# Shaping a minibinder for a Curtobacterium DUF3168 protein

The target, a DUF3168 domain-containing protein from Curtobacterium (possibly one domain of it): MSPRTERAQQIADLIDNAVRTDGLDGVLVTINGLEVPQGAPDGAVIILPPRLTFPTYHQTEATWELLVTAGPVDNHIVAWDRIDSIVAAIAPGLDVTVAEPASFAPNAGPPLSAYLLTYTDPE

The starting design, an 86-residue helical minibinder: SEKKEKAKYFLRQAKEVMRKLRESLKLAEKGDFEGAEKLLKEQKESIEKLEKLRDPDSDYQRMVIEEIKQKFEKYAETVKKIKESQ

Predicted complex (target, then binder):
């Protein structure tokens, strides 16, 4: 497993512990979005491959994108409430700098509401 | 509760450490290596305080400290490399 893949798993484990500590049972934290159950009824956090920047020739910075999503598809208020709870659980203990509205395209079914969180990690 | 407030304080202090690690790199990028190294030294002390503050029963707080220590090493190494390239 590459160092970057190992780092993704470390970030996933940290997030999983954060949501469990806040009592959010059933939230799936994964590096593989295909694992998200249809409709994401309990919510999910998907760790996407990072964006890389090179501020100097001595530096690589990885900007990890965390896609926080939840269903139901047909009740946006309930979905947003769950998404907000997940974000509230993970943001204080991580160095999350940005949250942007987004959508998640699951393997089956219509797109789900999401927030895309940015987590910057020097390499 | 007192335990819950202590956990909030821990997380607030952890986030400040991470922010100041980023600031140390910004200082080094501007050529202020004395400022960068002083800030790193201060954060090393803050990490030691976080270790004493953490709830020994909290896996999450343990993982947060491990995360910060890993970030500290990466930032300190990057500051050193920038300085040596001058």
């Amino acid at each position: 497993m590459s160092p970057r893949t190992e780092r993704a798993q470390q970030i996933a484990d940290l997030i999983d512990n954060a949501v469990r500590t806040d009592g959010l049972d059933g939230v799936l934290v994964t590096i593989n979005g295909l694992e998200v159950p249809q409709g994401a009824p309990d919510g999910a956090v998907i760790i996407l491959p990072p964006r890389l920047t090179f501020p100097t020739y001595h530096q690589t910075e990885a900007t990890w994108e965390l896609l926080v999503t939840a269903g139901p598809v047909d009740n946006h208020i309930v979905a947003w409430d769950r998404i907000d709870s997940i974000v509230a659980a993970i943001a204080p203990g991580l160095d999350v700098t940005v949250a942007e509205p987004a959508s998640f395209a699951p393997n089956a079914g219509p797109p789900l509401s999401a927030y895309l969180l940015t987590y910057t990690d020097p390499e | 509760s007192e335990k819950k407030e202590k956990a909030k304080y821990f997380l607030r202090q952890a986030k400040e450490v991470m922010r100041k690690l980023r600031e140390s790199l910004k200082l080094a990028e501007k050529g202020d290596f004395e400022g960068a190294e002083k800030l790193l030294k201060e954060q090393k002390e803050s990490i030691e305080k976080l270790e004493k503050l953490r709830d020994p029963d909290s896996d999450y707080q343990r993982m947060v400290i491990e995360e910060i220590k890993q970030k500290f090493e990466k930032y300190a190494e990057t500051v050193k490399k920038i300085k040596e390239s001058q």

The site on the target includes a helix running from Arg7 to Thr21, a helix-to-loop stretch from Pro92 to Asp95, a strand from Tyr119 to Pro122, and a loop bearing His58 and Gln59. The binder meets it with helices 1 and 3. All structures and binding effects here are computed, not measured. Each step mutates the running best and is compared with it.

## Facing the target's Arg7

Step 1. What happens if the binder's glutamate 67, in helix 3, changes to lysine?

Result: The predicted effect is strongly negative. Glu67 forms a salt bridge with the target's Arg7, hydrogen-bonds to Tyr119 and rests against Leu14. The variant cannot be placed reliably, plausibly because lysine brings a positive charge up to a positive arginine.

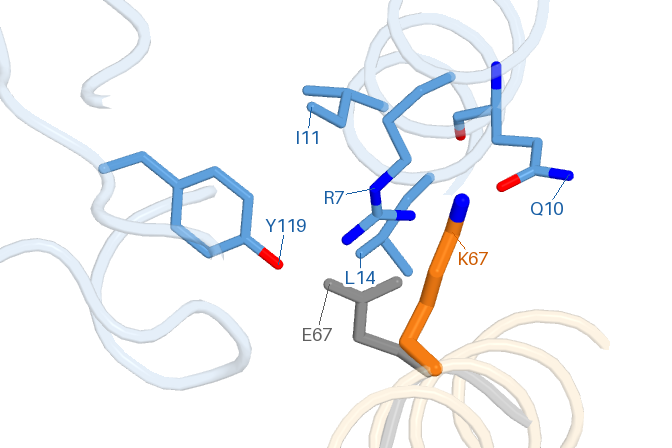
Glutamate 67 to lysine, overlaid on the earlier pose near Arg7, Leu14 and Tyr119, with the old side chain gray, the new one orange and target residues blue. In every panel, a dashed line is a polar contact in that particular model; some don't hold up in repeat predictions, and the text doesn't count them.

Step 2. How does glutamate 67 to isoleucine fare?

Result: This is a much poorer predicted binder, again with no dependable pose. Isoleucine could suit the target's Leu14 but offers neither a salt bridge nor a side-chain hydrogen bond, so avoiding repulsion seems insufficient.

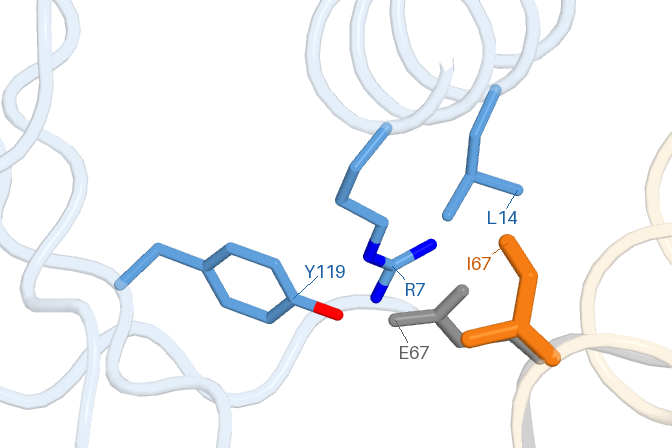
Glutamate 67 to isoleucine, overlaid on the earlier pose beside Arg7, Leu14 and Tyr119.

## Around the target's Gln59 loop

Step 3. What follows from glutamate 29 to isoleucine in helix 1, with lysine 81 to tyrosine in helix 3?

Result: The modelled interface deteriorates sharply. Glu29 hydrogen-bonds to the target's Gln59, while Lys81 only grazes His58. Losing that bond or adding a bulky ring could be responsible, but the variant's placement is too uncertain to tell.

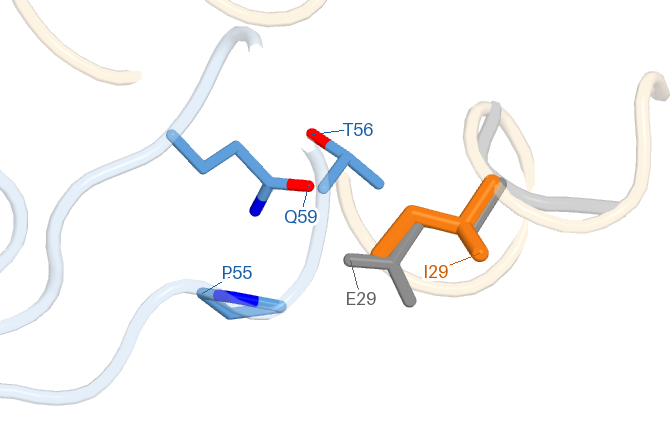
Glutamate 29 to isoleucine, overlaid on the earlier pose near Pro55, Thr56 and Gln59.

Step 4. What about tyrosine 60 to methionine with threonine 78 to asparagine, toward opposite ends of helix 3?

Result: The variant is expected to be a far weaker binder and has no clear pose. Tyr60 spreads over the target's Leu14, Asn17, Ala18 and Thr21 and hydrogen-bonds to the Gly93 backbone; Thr78 leans on Gln59. Methionine lacks both ring and hydroxyl, though either mutation could cause the loss.

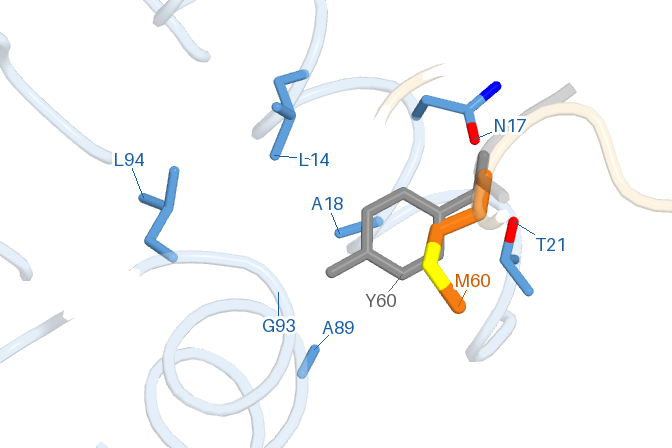
Tyrosine 60 to methionine, with Leu14, Asn17, Ala18, Thr21 and Gly93.

## Along the target's Pro92 to Asp95

Step 5. What do lysine 15 to valine and valine 17 to alanine do in helix 1?

Result: The modelled interface improves. Lys15 only brushes the target, whereas Val15 settles against Pro92, a nonpolar ring suited to a small hydrophobic partner. Position 17 makes no lasting contact before or after. Elsewhere, Arg22 and Thr78 gain packing, while hydrogen bonds to the target's Gln59, Tyr119 and Thr120 disappear. Neither mutation can be credited alone; both enter the running best.

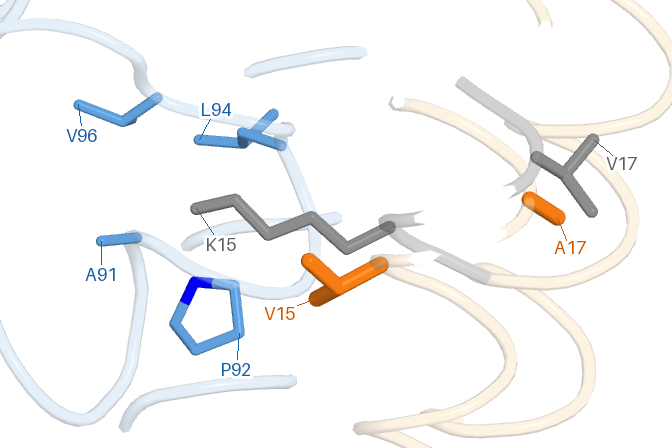
Lysine 15 to valine and valine 17 to alanine, with Ala91, Pro92, Leu94 and Val96.

Step 6. What comes of methionine 18 to lysine in helix 1, plus lysine 71 to leucine in helix 3?

Result: The predicted effect is heavily negative. Position 18 trades packing against the target's Asp95 for a hydrogen bond to the Gly93 backbone. Leu71 still touches the target's Asp121 but loses the salt bridge, which may leave that acid poorly compensated. This step alone cannot separate the two effects.

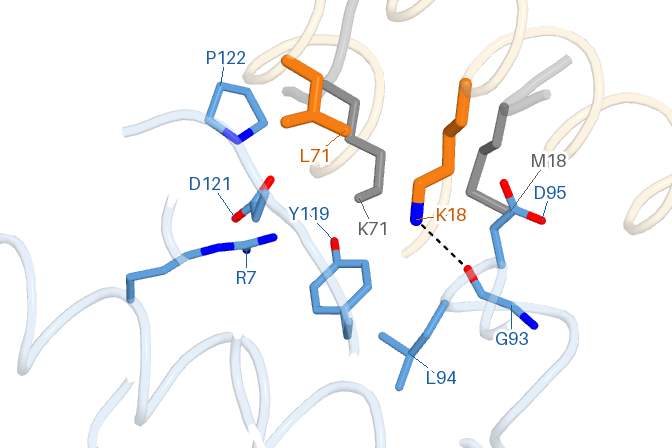
Methionine 18 to lysine and lysine 71 to leucine, with Gly93, Asp95 and Asp121.

## The middle of binder helix 3

Step 7. How does the design respond to glutamate 67 to aspartate?

Result: It becomes a far poorer predicted binder. Asp67 keeps the salt bridge to the target's Arg7 and the contact with Leu14, although the binder's Ile82 leaves Gln59. The contacts do not readily explain so large a drop; perhaps a side chain one carbon shorter holds the bridge with less favorable geometry.

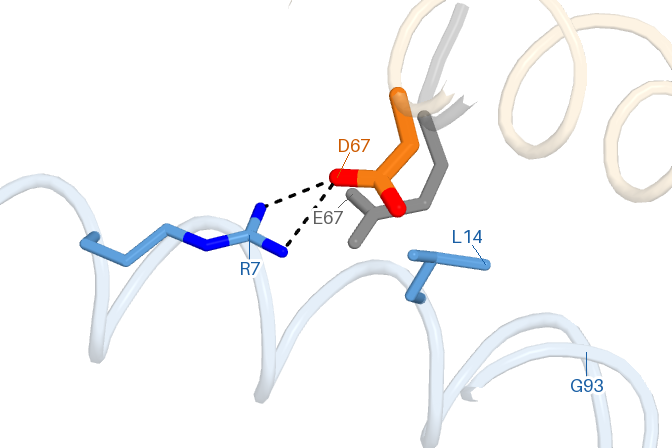
Glutamate 67 to aspartate, with Arg7, Leu14 and Gly93.

Step 8. And glutamate 67 to aspartate together with glutamine 70 to methionine?

Result: A much weaker binder is expected. Position 70 exchanges its hydrogen bond to the target's Gln10 for packing against Arg7, and the binder's Lys71 loses its bridge to Asp121. Methionine evidently does not offset the aspartate.

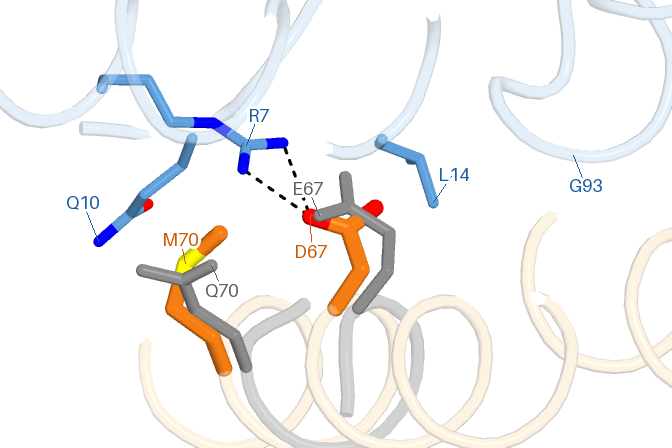
Glutamate 67 to aspartate and glutamine 70 to methionine, with Arg7, Gln10 and Leu14.

Step 9. What if glutamate 67 to aspartate is paired with lysine 71 to leucine?

Result: The modelled interface deteriorates severely, leaving no trustworthy pose. The pair shortens the partner of the target's Arg7 and removes a positive partner of Asp121, so it may disturb both salt bridges at once.

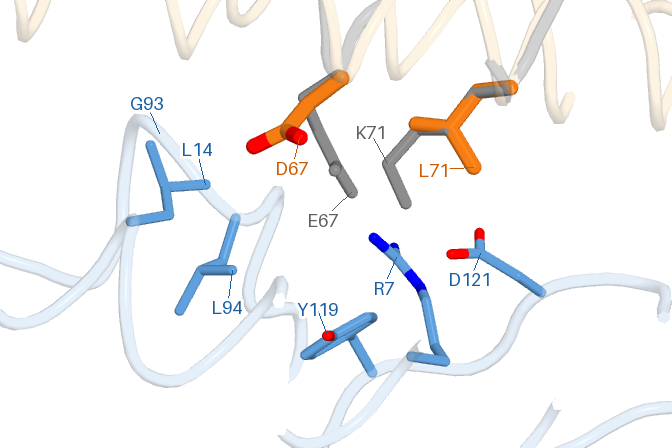
Glutamate 67 to aspartate and lysine 71 to leucine, overlaid on the earlier pose near Arg7 and Asp121.

Step 10. What is the effect of aspartate 59 to histidine with valine 64 to isoleucine, earlier in helix 3?

Result: The predicted effect is large and negative. The binder's Asp59 merely skims the target's Asn17, and Val64 skims Leu14 and Gly93. Larger side chains might crowd the interface, but without a reliable pose the cause stays open.

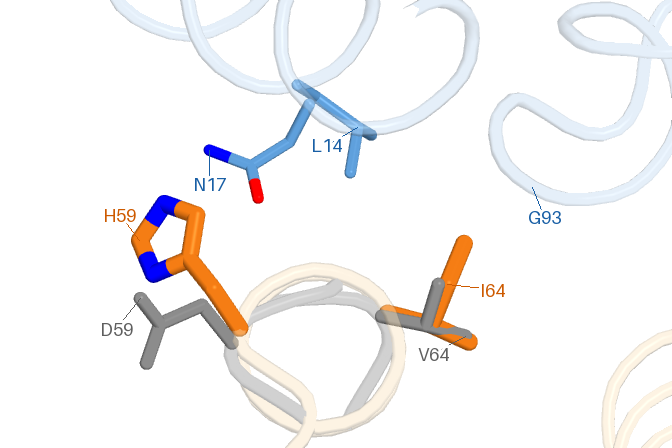
Valine 64 to isoleucine and aspartate 59 to histidine, overlaid on the earlier pose near Leu14, Asn17 and Gly93.

## Binder helix 1 and Tyr75

Step 11. What does valine 15 to leucine do?

Result: The variant is a poorer predicted binder. Valine sits against the target's Pro92, while leucine makes only glancing contact with Pro92, Leu94 and Asp95. Since the original lysine also makes little contact, a compact side chain seems to fit best.

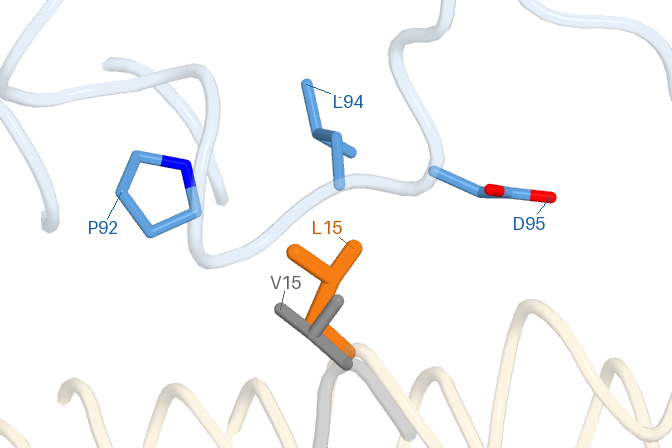
Valine 15 to leucine, with Pro92, Leu94 and Asp95.

Step 12. How do arginine 22 to methionine and tyrosine 75 to valine turn out?

Result: The design is expected to bind far more weakly, and its position is unresolved. Arg22 bridges to the target's Asp95 and touches Thr97; Tyr75, in helix 3, hydrogen-bonds to Asp121 and covers Pro122. Neither replacement can make those polar interactions, and either loss might matter.

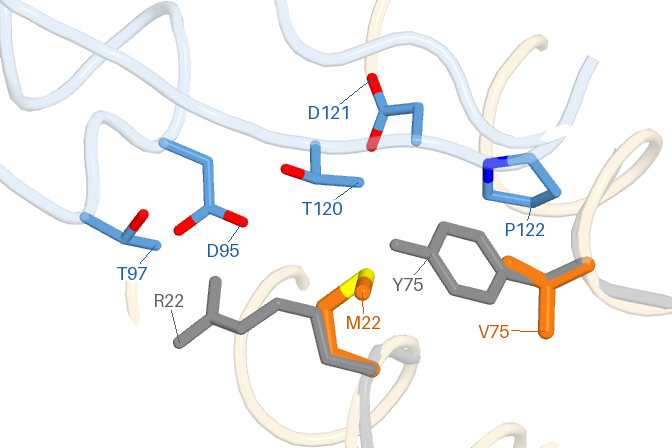
Arginine 22 to methionine and tyrosine 75 to valine, overlaid on the earlier pose near Asp95, Asp121 and Pro122.

Step 13. What about methionine 18 to valine with tyrosine 75 to phenylalanine?

Result: Again the modelled interface deteriorates greatly, and no convincing pose emerges. Valine may be too short to reach the target's Asp95 as methionine does. Phenylalanine keeps the ring but lacks the hydroxyl that can bond to Asp121. The effects cannot be separated.

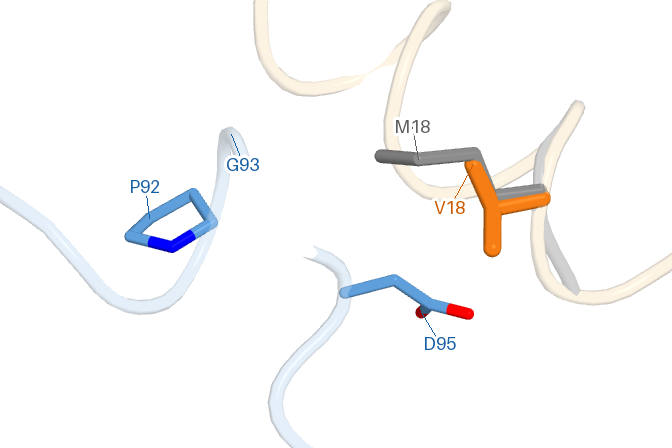
Methionine 18 to valine, overlaid on the earlier pose near Pro92, Gly93 and Asp95.

Step 14. What does methionine 18 to lysine do alone?

Result: The predicted effect is positive, and Lys18 joins the running best. Instead of resting against the target's Asp95, it hydrogen-bonds to the Gly93 backbone; an amine plausibly suits this carbonyl and the nearby acid. The binder's Val15 shifts from Pro92 to Gly93 and Asp95, and Arg19 also reaches Asp95. In hindsight, the loss in step 6 points to Leu71.

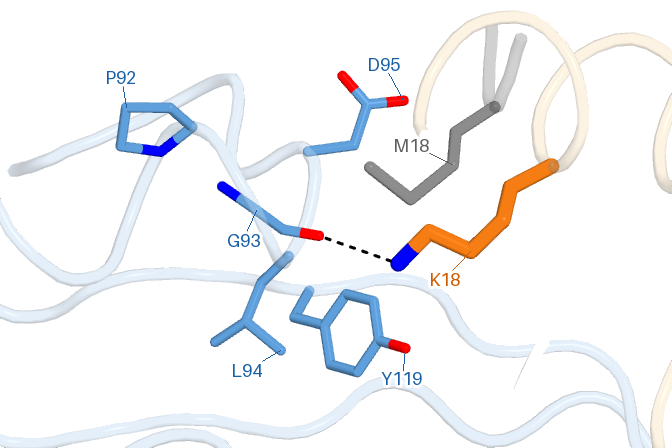
Methionine 18 to lysine, with Pro92, Gly93, Leu94 and Asp95.

## Against the target's Arg7 to Thr21 helix

Step 15. What follows from tyrosine 60 to threonine with glutamine 70 to serine?

Result: This is a much poorer predicted binder, with no credible placement. Tyr60 covers the target's Leu14, Asn17 and Ala18, whereas Gln70 now hardly meets Gln10. Losing the ring is the likelier cause, echoing step 4, though neither step isolates it.

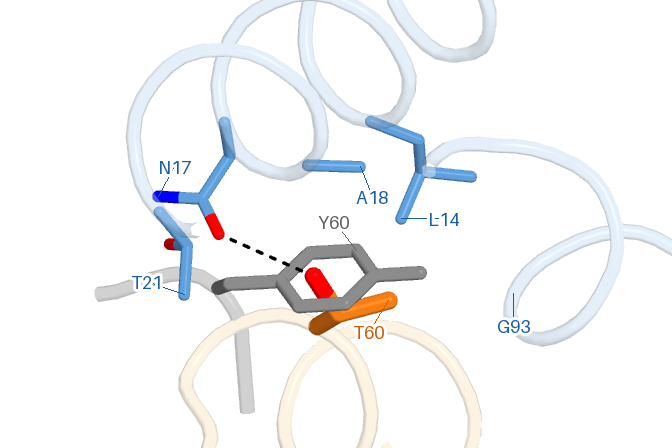
Tyrosine 60 to threonine, with Leu14, Asn17, Ala18 and Thr21.

Step 16. How does glutamate 67 to aspartate behave with Lys18 in place?

Result: A far weaker binder is expected. The bridge to the target's Arg7 survives, but the hydrogen bond to Tyr119, present again in the running best, is lost. Step 7 had no such bond to lose, so reach and geometry are the more general inference.

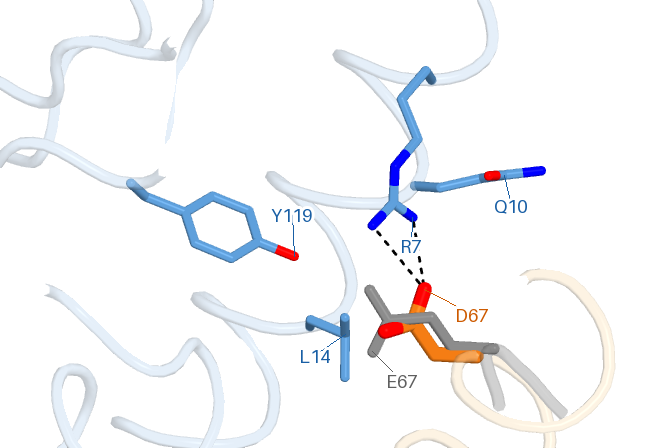
Glutamate 67 to aspartate, with Arg7, Gln10, Leu14 and Tyr119.

Step 17. What happens with methionine 63 to leucine in helix 3?

Result: The modelled interface improves, and Leu63 is kept. Both side chains lie against the target's Asp13, Leu14 and Asn17, so the contacts do not explain the gain. Leucine may fill the same space with less flexibility to give up.

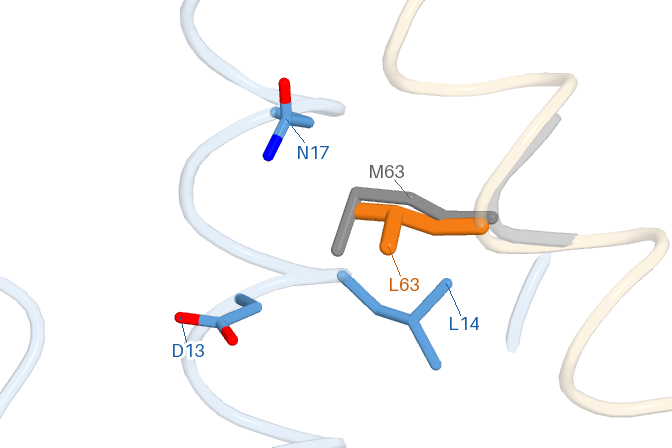
Methionine 63 to leucine, with Asp13, Leu14 and Asn17.

## What the target wants

The best design overall carries Val15, Ala17, Lys18 and Leu63. It is a far better predicted binder than the start, and its interface is modelled with confidence.

Final sequence: SEKKEKAKYFLRQAVEAKRKLRESLKLAEKGDFEGAEKLLKEQKESIEKLEKLRDPDSDYQRLVIEEIKQKFEKYAETVKKIKESQ

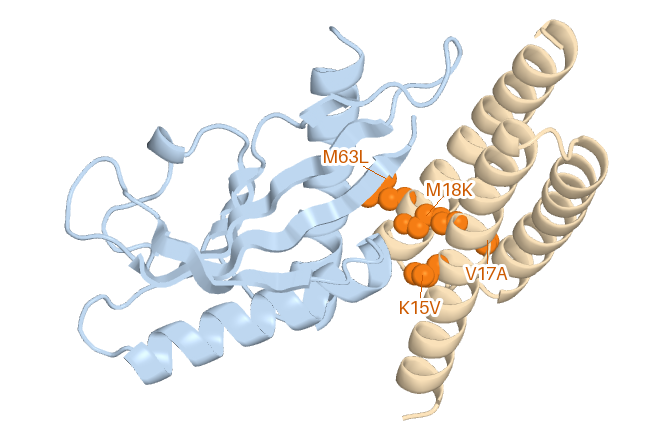
The final complex, target pale blue and binder pale orange, with side chains that differ from the start as orange spheres.

On binder helix 3, the predictions favor glutamate at 67, facing the target's Arg7 and Tyr119, and lysine at 71 to pair with Asp121. Along the target's Leu14 and Asn17 they favor leucine at 63 and probably tyrosine at 60. On helix 1, they favor a compact valine at 15 and lysine at 18 beside the target's Gly93.

The binder's Arg22 at Asp95, Tyr75 at Pro122 and Glu29 at Gln59 also look worth keeping, though they were changed only in pairs. The predictions argue against shortening, neutralizing or reversing the charge of Glu67, lengthening Val15, or swapping salt-bridging side chains for hydrophobic ones.